The binder covers a helical, methionine-rich surface of a DUF2383 domain-containing protein from Eubacteriales.

Target: MHHENTNLLNEVSKASKMGIDAINILLPKIKKEDLKKELKDQCSEYQKLQAKANEAMSEYNVTPSKEKMMEQTMLWGSIQMNTLLDSSEQHIAEMMINGTTMGIIDMTKKLNELEQPKAKEKEIAEEFIENSQAYIDMWKNYL

Starting design, a 63-residue minibinder: SSLFSFFFYAFAYAIYRVARELGDDEDIELAREVVDEGDGPDELLAIARRVARKLERARRRRA

Predicted structure:
Amino acid sequence: MHHENTNLLNEVSKASKMGIDAINILLPKIKKEDLKKELKDQCSEYQKLQAKANEAMSEYNVTPSKEKMMEQTMLWGSIQMNTLLDSSEQHIAEMMINGTTMGIIDMTKKLNELEQPKAKEKEIAEEFIENSQAYIDMWKNYL
Amino acid sequence: SSLFSFFFYAFAYAIYRVARELGDDEDIELAREVVDEGDGPDELLAIARRVARKLERARRRRA
């Protein structure tokens, strides 16, 4: 039994949760309905993917790692400070592109570190990457 | 670890931008020192709270 598969699933779950949390911090700051809709759509896709990863982990009797308080604090602080001067549509899109890109980079590195990922776990990680790229393309429309 | 570093630097950069908007050279240098010395998030939070309060006060004076 390889911890590799639970490690990849856990990373998808954590990255999805990070995306959910970031969007939930942003949503109260947004007035424009089309921007809210885009954020909610991305949040919904993160929720679906988190659930998929967590369900797959339960098949191995593995519980997802809890997010570290330090990571949550840096996420919250960065969003709060970044929106103090500028909460314009363009700035929100820039923030989303930057954060989503880092998610792709991090997940791609983790996927590439595995020598023999199982097909299902690889598919879930690739789905995270593909969805993330699609949202980056969507957010470019607001720059 | 990559995500932590990303948000840490994003946070520090945002603090820097607020301090620069205020013309607060002291807080600019403090934010730089936290990053350079690898100090923890607690120091960054303290600077953030201070510059946020200064920004709020400055906005009230203009309103």

All structures and outcomes here come from computational prediction of the interface, not from measurement. Each round is compared with the parent sequence, the best design so far, and its replacements are kept only if it improves on that parent. Replacements are always in the binder, and the residues they touch are the target's.

## Round 1

Q: Binder I15 and A48 pack against target M81, and A52 grazes L84. Do I15A, A48F and A52E disrupt association?

A: Yes, predicted association is severely disrupted, and no reliable pose emerges. Shrinking one neighbour of M81 while enlarging another may spoil the fit.

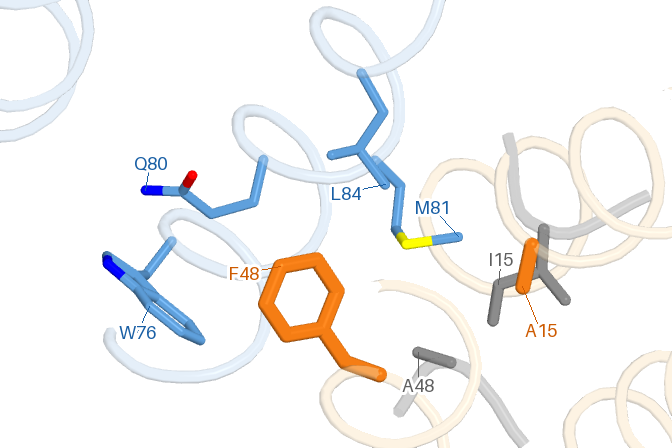
A48F and I15A near target W76, M81 and L84, with old side chains gray, new ones orange and target residues blue. Only one of the repeated predictions is pictured each time, with dashes for its possible hydrogen bonds; the description keeps to bonds found in a majority of the models.

## Round 2

Q: F11 lies across target M74, G77, S78 and M81, and A48 meets M81. Any binding benefit from F11Y with A48R?

A: None. The pair is a major predicted liability and leaves the binder's placement uncertain. Burying a hydroxyl or a charge here could be costly.

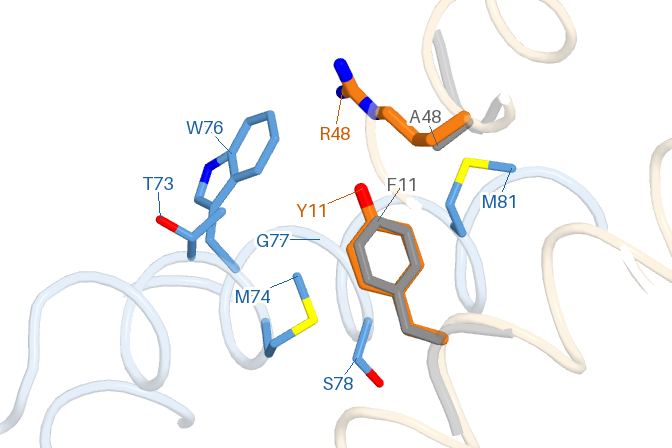
F11Y and A48R beside target M74, G77, S78 and M81.

## Round 3

Q: F8 touches target M74, I15 touches M81, and V18 touches M81 and L85. Tell me if F8L, I15Y and V18I compromise binding.

A: Yes, predicted binding is badly compromised, with no dependable pose. Two larger side chains may crowd M81.

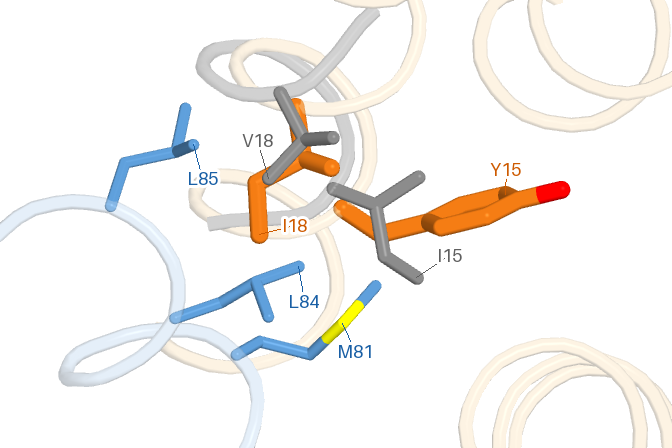
V18I and I15Y near target M81, L84 and L85.

## Round 4

Q: F7 packs against target M18, M74 and L75, R17 brushes L85 and H91, and P41 rests on M70 and M74. Do F7M, R17Y and P41D disrupt association?

A: Yes, heavily, and the prediction settles on no clear complex. Losing a ring and putting a charge beside methionines are both plausible causes.

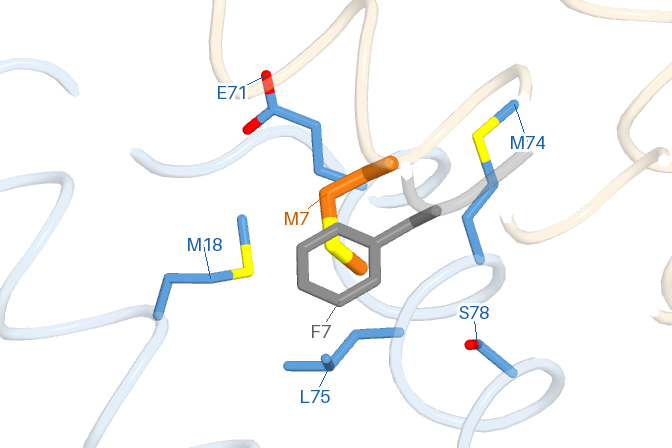
F7M among target M18, M74 and L75.

## Round 5

Q: L3 contacts target M102, and F7 contacts M18, M74 and L75. Any binding benefit from L3R with F7Y?

A: Yes, a predicted benefit, and both enter the parent sequence. R3 packs against target A15 and D106 and forms a salt bridge with D106, while Y7 keeps the old ring's partners. The new charge pair likely helps, though neither replacement is tested alone.

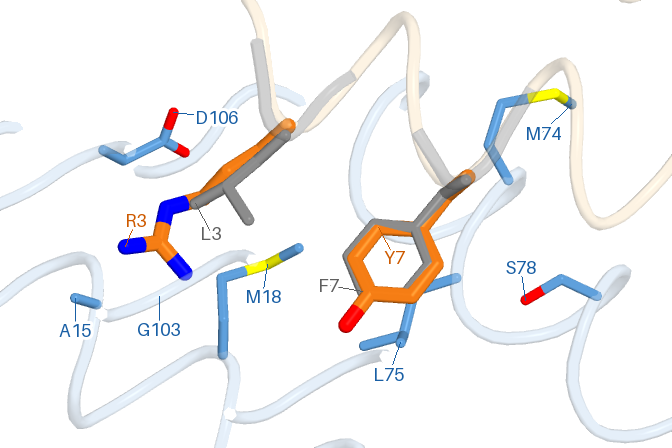
F7Y and L3R with target A15, M18, M74, L75 and D106.

## Round 6

Q: F8 sits on target M74, while I15 and A48 meet M81. Tell me if F8D, I15L and A48Q compromise binding.

A: Yes, modelled binding suffers greatly, and no trustworthy pose is found. Aspartate and glutamine probably make poor partners for greasy methionines.

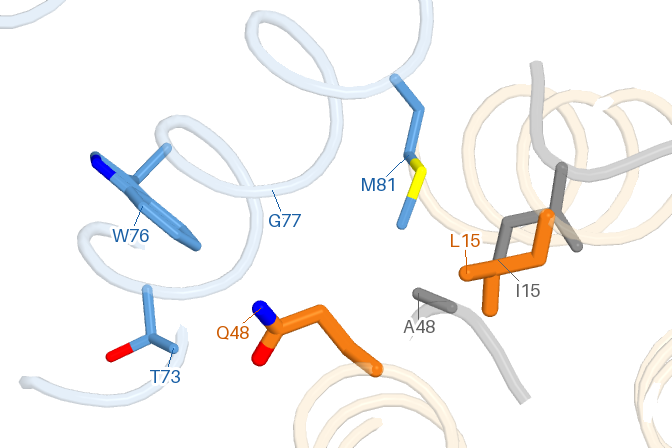
A48Q and I15L near target W76, G77 and M81.

## Round 7

Q: I15 and V18 both touch target M81, and V18 also reaches L85. Do I15Y and V18I disrupt association?

A: Yes, predicted association collapses, leaving no credible pose. The pair is damaging even without round 3's F8L, which supports the idea of crowding near M81.

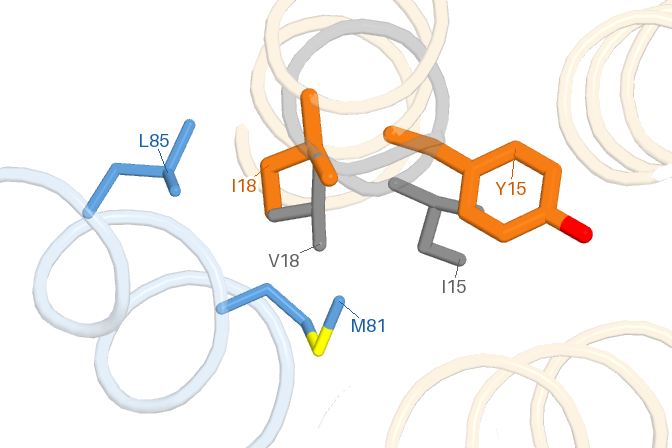
V18I and I15Y by target M81 and L85, with the variant laid onto the earlier design's pose.

## Round 8

Q: S1 hydrogen-bonds to target E71, and P41 packs against M70 and M74. Any binding benefit from S1K with P41N?

A: None. They are a serious predicted liability, and the binding arrangement is unresolved. As in round 4, a polar residue may be a poor substitute for proline's nonpolar ring, though S1K could also be responsible.

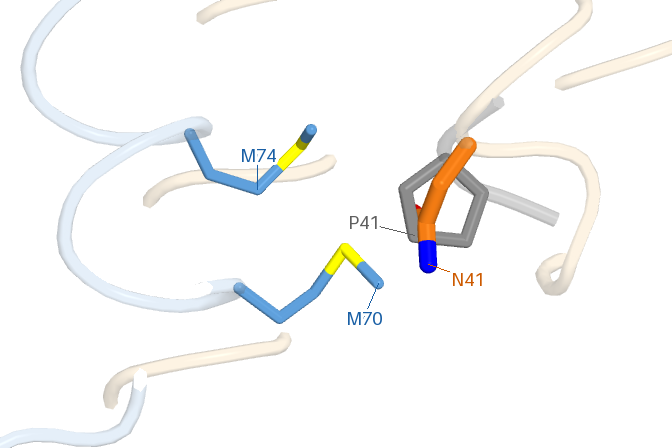
P41N beside target M70 and M74.

## Round 9

Q: F11 covers target M74, G77, S78 and M81, and V18 touches M81 and L85. Tell me if F11L and V18A compromise binding.

A: They don't; they greatly strengthen predicted binding and are carried forward. L11 keeps all of F11's partners, while A18 retains only L85. Binder Y7, R17 and L45 gain contact with target S78, L85 and M74 respectively, although I15 and A48 leave M81 and E21 leaves L85. Less bulk may let the helices settle together better.

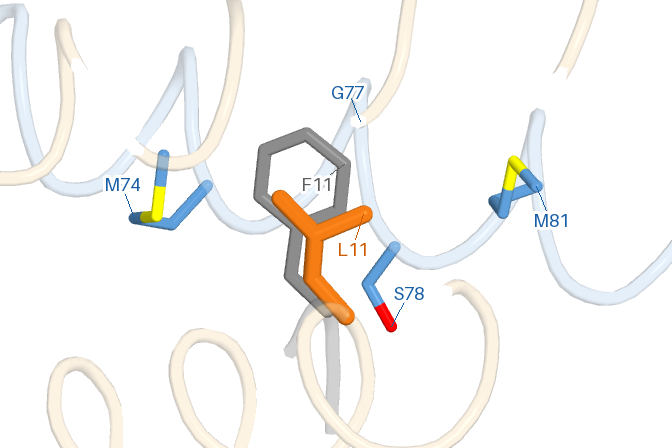
F11L against target M74, G77, S78 and M81.

## Round 10

Q: L11 spans target M74, G77, S78 and M81, L45 touches T73 and M74, and L55 touches L84. Do L11M, L45F and L55Y disrupt association?

A: No, association is predicted to improve, and all three join the parent sequence. M11 keeps the same partners, F45 adds target W76 and G77, and Y55 adds L85, also hydrogen-bonding to its backbone. Binder I15 regains M81, though some packing elsewhere is lost. The rings' wider reach probably contributes.

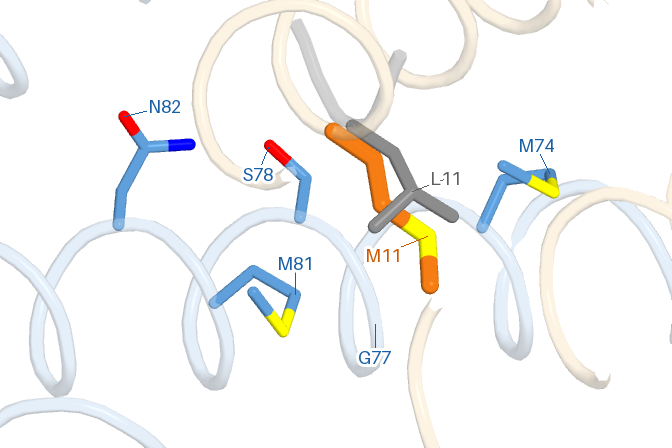
L11M against target M74, G77, S78 and M81.

## Round 11

Q: Y7 packs against target M18, M74 and L75, and A52 only skims M81 and L84. Any binding benefit from Y7L with A52R?

A: None. The predicted loss is large. R52 reaches L84, but L7 loses M18, binder F45 loses W76, and S1 loses its bond to E71. Leucine may fill the ring's space poorly.

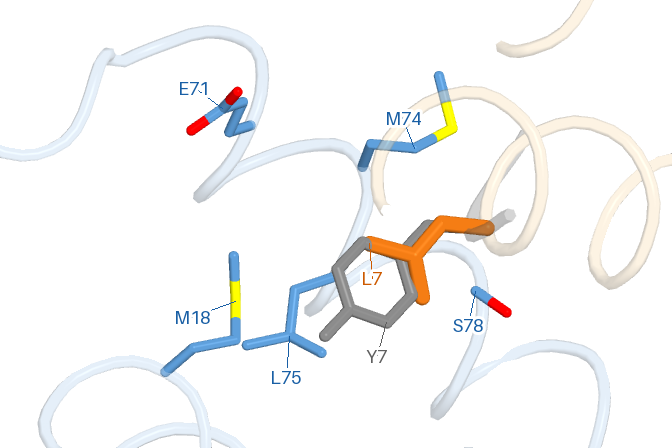
Y7L among target M18, M74 and L75.

## Round 12

Q: Y7 touches target M18, M74 and L75, A14 touches M81 and N82, and F45 spans T73, M74, W76 and G77. Tell me if Y7L, A14G and F45L compromise binding.

A: Yes, computed binding drops steeply. L7 keeps its partners this time, but G14 hardly reaches the target, L45 gives up W76 and G77, and Y55 loses its hydrogen bond. Trimming all three probably leaves the interface underpacked.

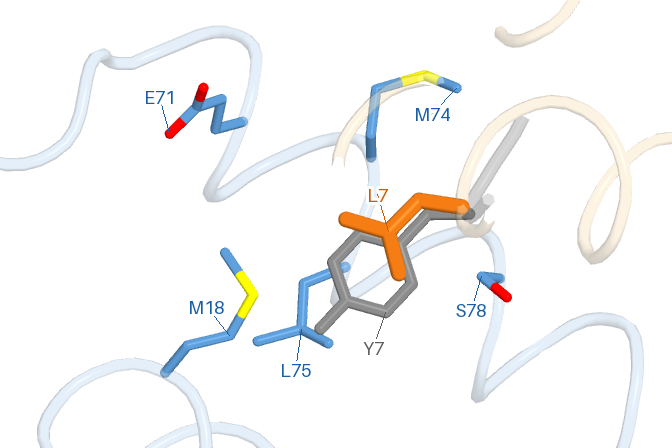
Y7L beside target M18, M74, L75 and S78.

## Round 13

Q: M11 lies over target M74, G77, S78 and M81, and E21 grazes L85. Do M11L and E21H disrupt association?

A: Yes, predicted association is strongly disrupted. L11 loses G77, H21 finds no lasting partner, and binder I15 slips off M81. Branched leucine may follow this surface less closely than flexible methionine.

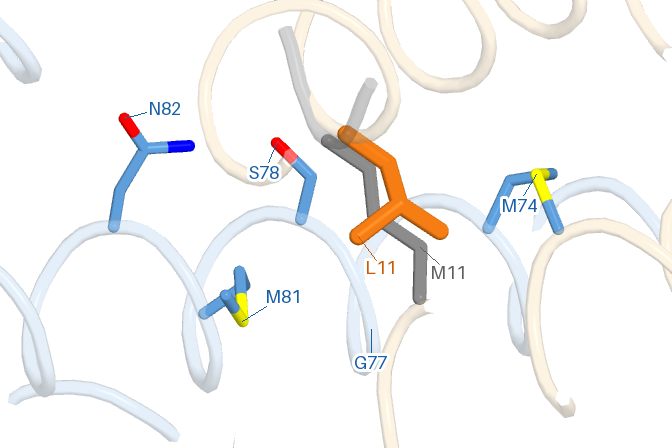
M11L with target M74, G77, S78 and M81.

## Round 14

Q: F4 packs against target M70 and M74, and A14 against M81 and N82. Any binding benefit from F4L with A14G?

A: None. They are a heavy predicted liability. L4 keeps its partners and adds E71, but G14 nearly loses touch. Binder R17 trades L85 for polar contacts with target D86 and H91, while Y55 and R59 lose their hydrogen bonds to the target backbone. Glycine is suspect again, since it removes a packing methyl and tends to loosen helices.

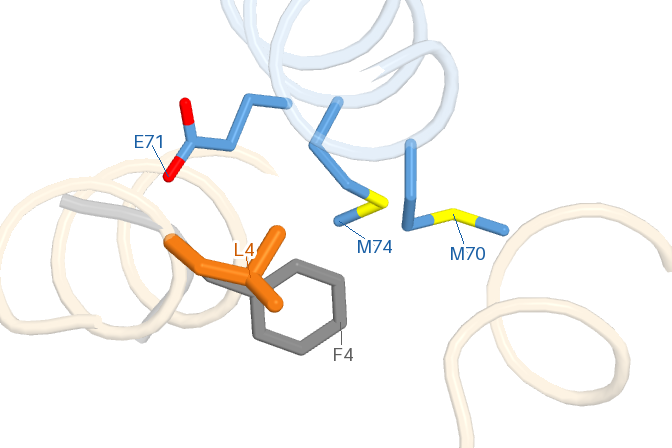
F4L beside target M70, E71 and M74.

## Round 15

Q: M11 contacts target M74, G77, S78 and M81, while I47 has no stable target contact. Tell me if M11L and I47L compromise binding.

A: Yes, predicted binding is weaker. L11 loses M74, and L47 stays off the interface. Together with round 13, this suggests methionine suits position 11 better in this parent, although leucine was part of round 9's gain.

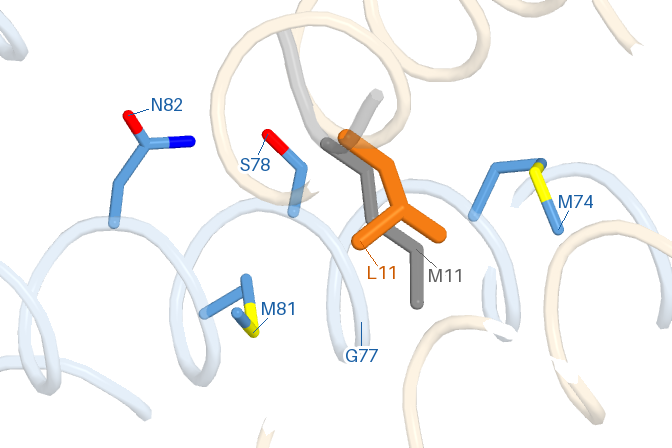
M11L near target M74, G77, S78 and M81.

## Round 16

Q: S1 hydrogen-bonds to target E71, F8 touches M74, and A14 touches M81 and N82. Do S1A, F8Y and A14P disrupt association?

A: Yes, modelled association is sharply reduced. A1 cannot make serine's side-chain bond, Y8 keeps M74, and P14 adds L85. Binder F4, P41 and F45 lose M70, M74 and W76 respectively. Proline may distort the first helix and shift the packing.

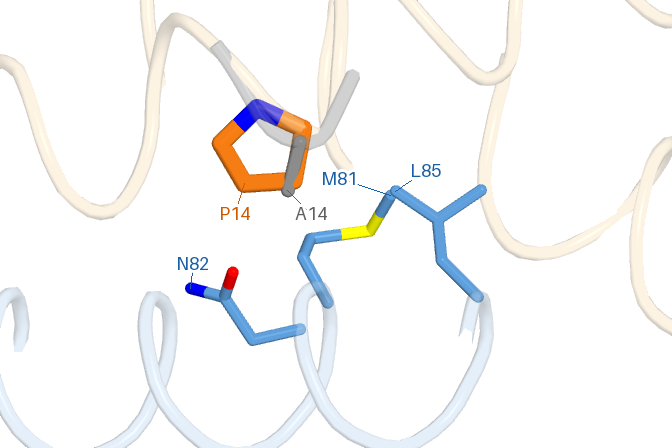
A14P by target M81, N82 and L85.

## Round 17

Q: F6 rests on target N98, G99 and M102, and A48 on M81. Any binding benefit from F6Y with A48N?

A: None. The pair is a predicted liability. Y6 keeps the same partners and N48 adds G77, but binder S1 loses E71 and F4 loses M70. A polar amide beside M81 may be unfavorable, though the contacts do not settle the cause.

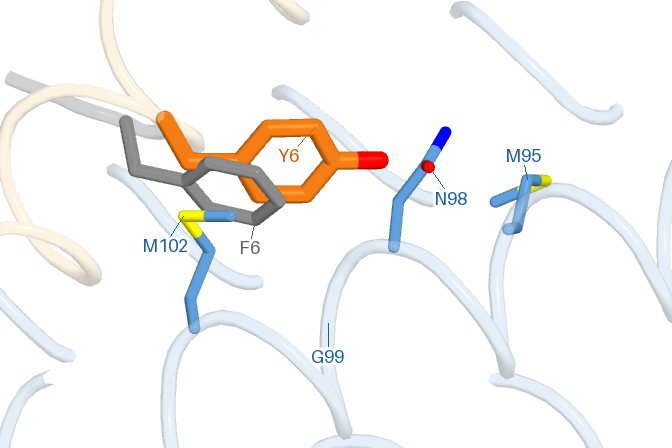
F6Y against target N98, G99 and M102.

## What the target wants

The best design comes from round 10 and is predicted to bind far better than the start. It carries L3R, F7Y, F11M, V18A, L45F and L55Y.

Final sequence: SSRFSFYFYAMAYAIYRAARELGDDEDIELAREVVDEGDGPDELFAIARRVARKYERARRRRA

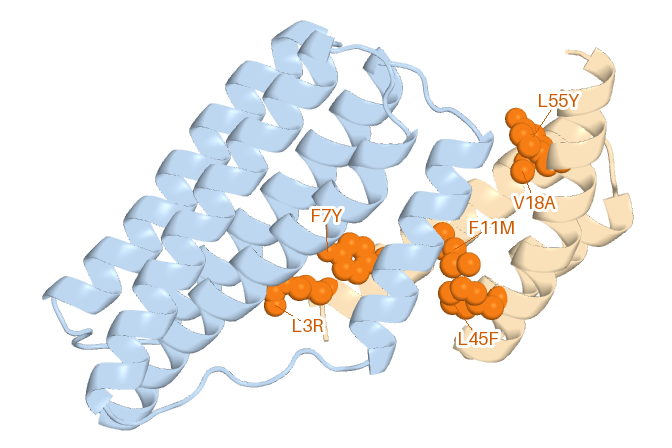
The whole final complex, with the target pale blue, the binder pale orange and side chains that differ from the start as orange spheres.

Because replacements came in groups, individual preferences are inferences. The predictions favor a hydrophobic core over target M74 and M81, with flexible methionine at binder position 11, aromatic rings at 4, 7, 8 and 45, and proline at 41. F6 covers target G99 and M102. Near M81 and L85, they favor isoleucine at 15 and small alanines at 14, 18 and 48.

At the edges, the favored design uses polar anchors: binder S1 to target E71, R3 to E11 and D106, and Y55 and R59 to the backbone of L85 and L84 respectively.

The predictions argue against extra bulk around M81, polar or charged side chains at 8, 41 and 48, loss of the ring at 7, and glycine or proline at 14.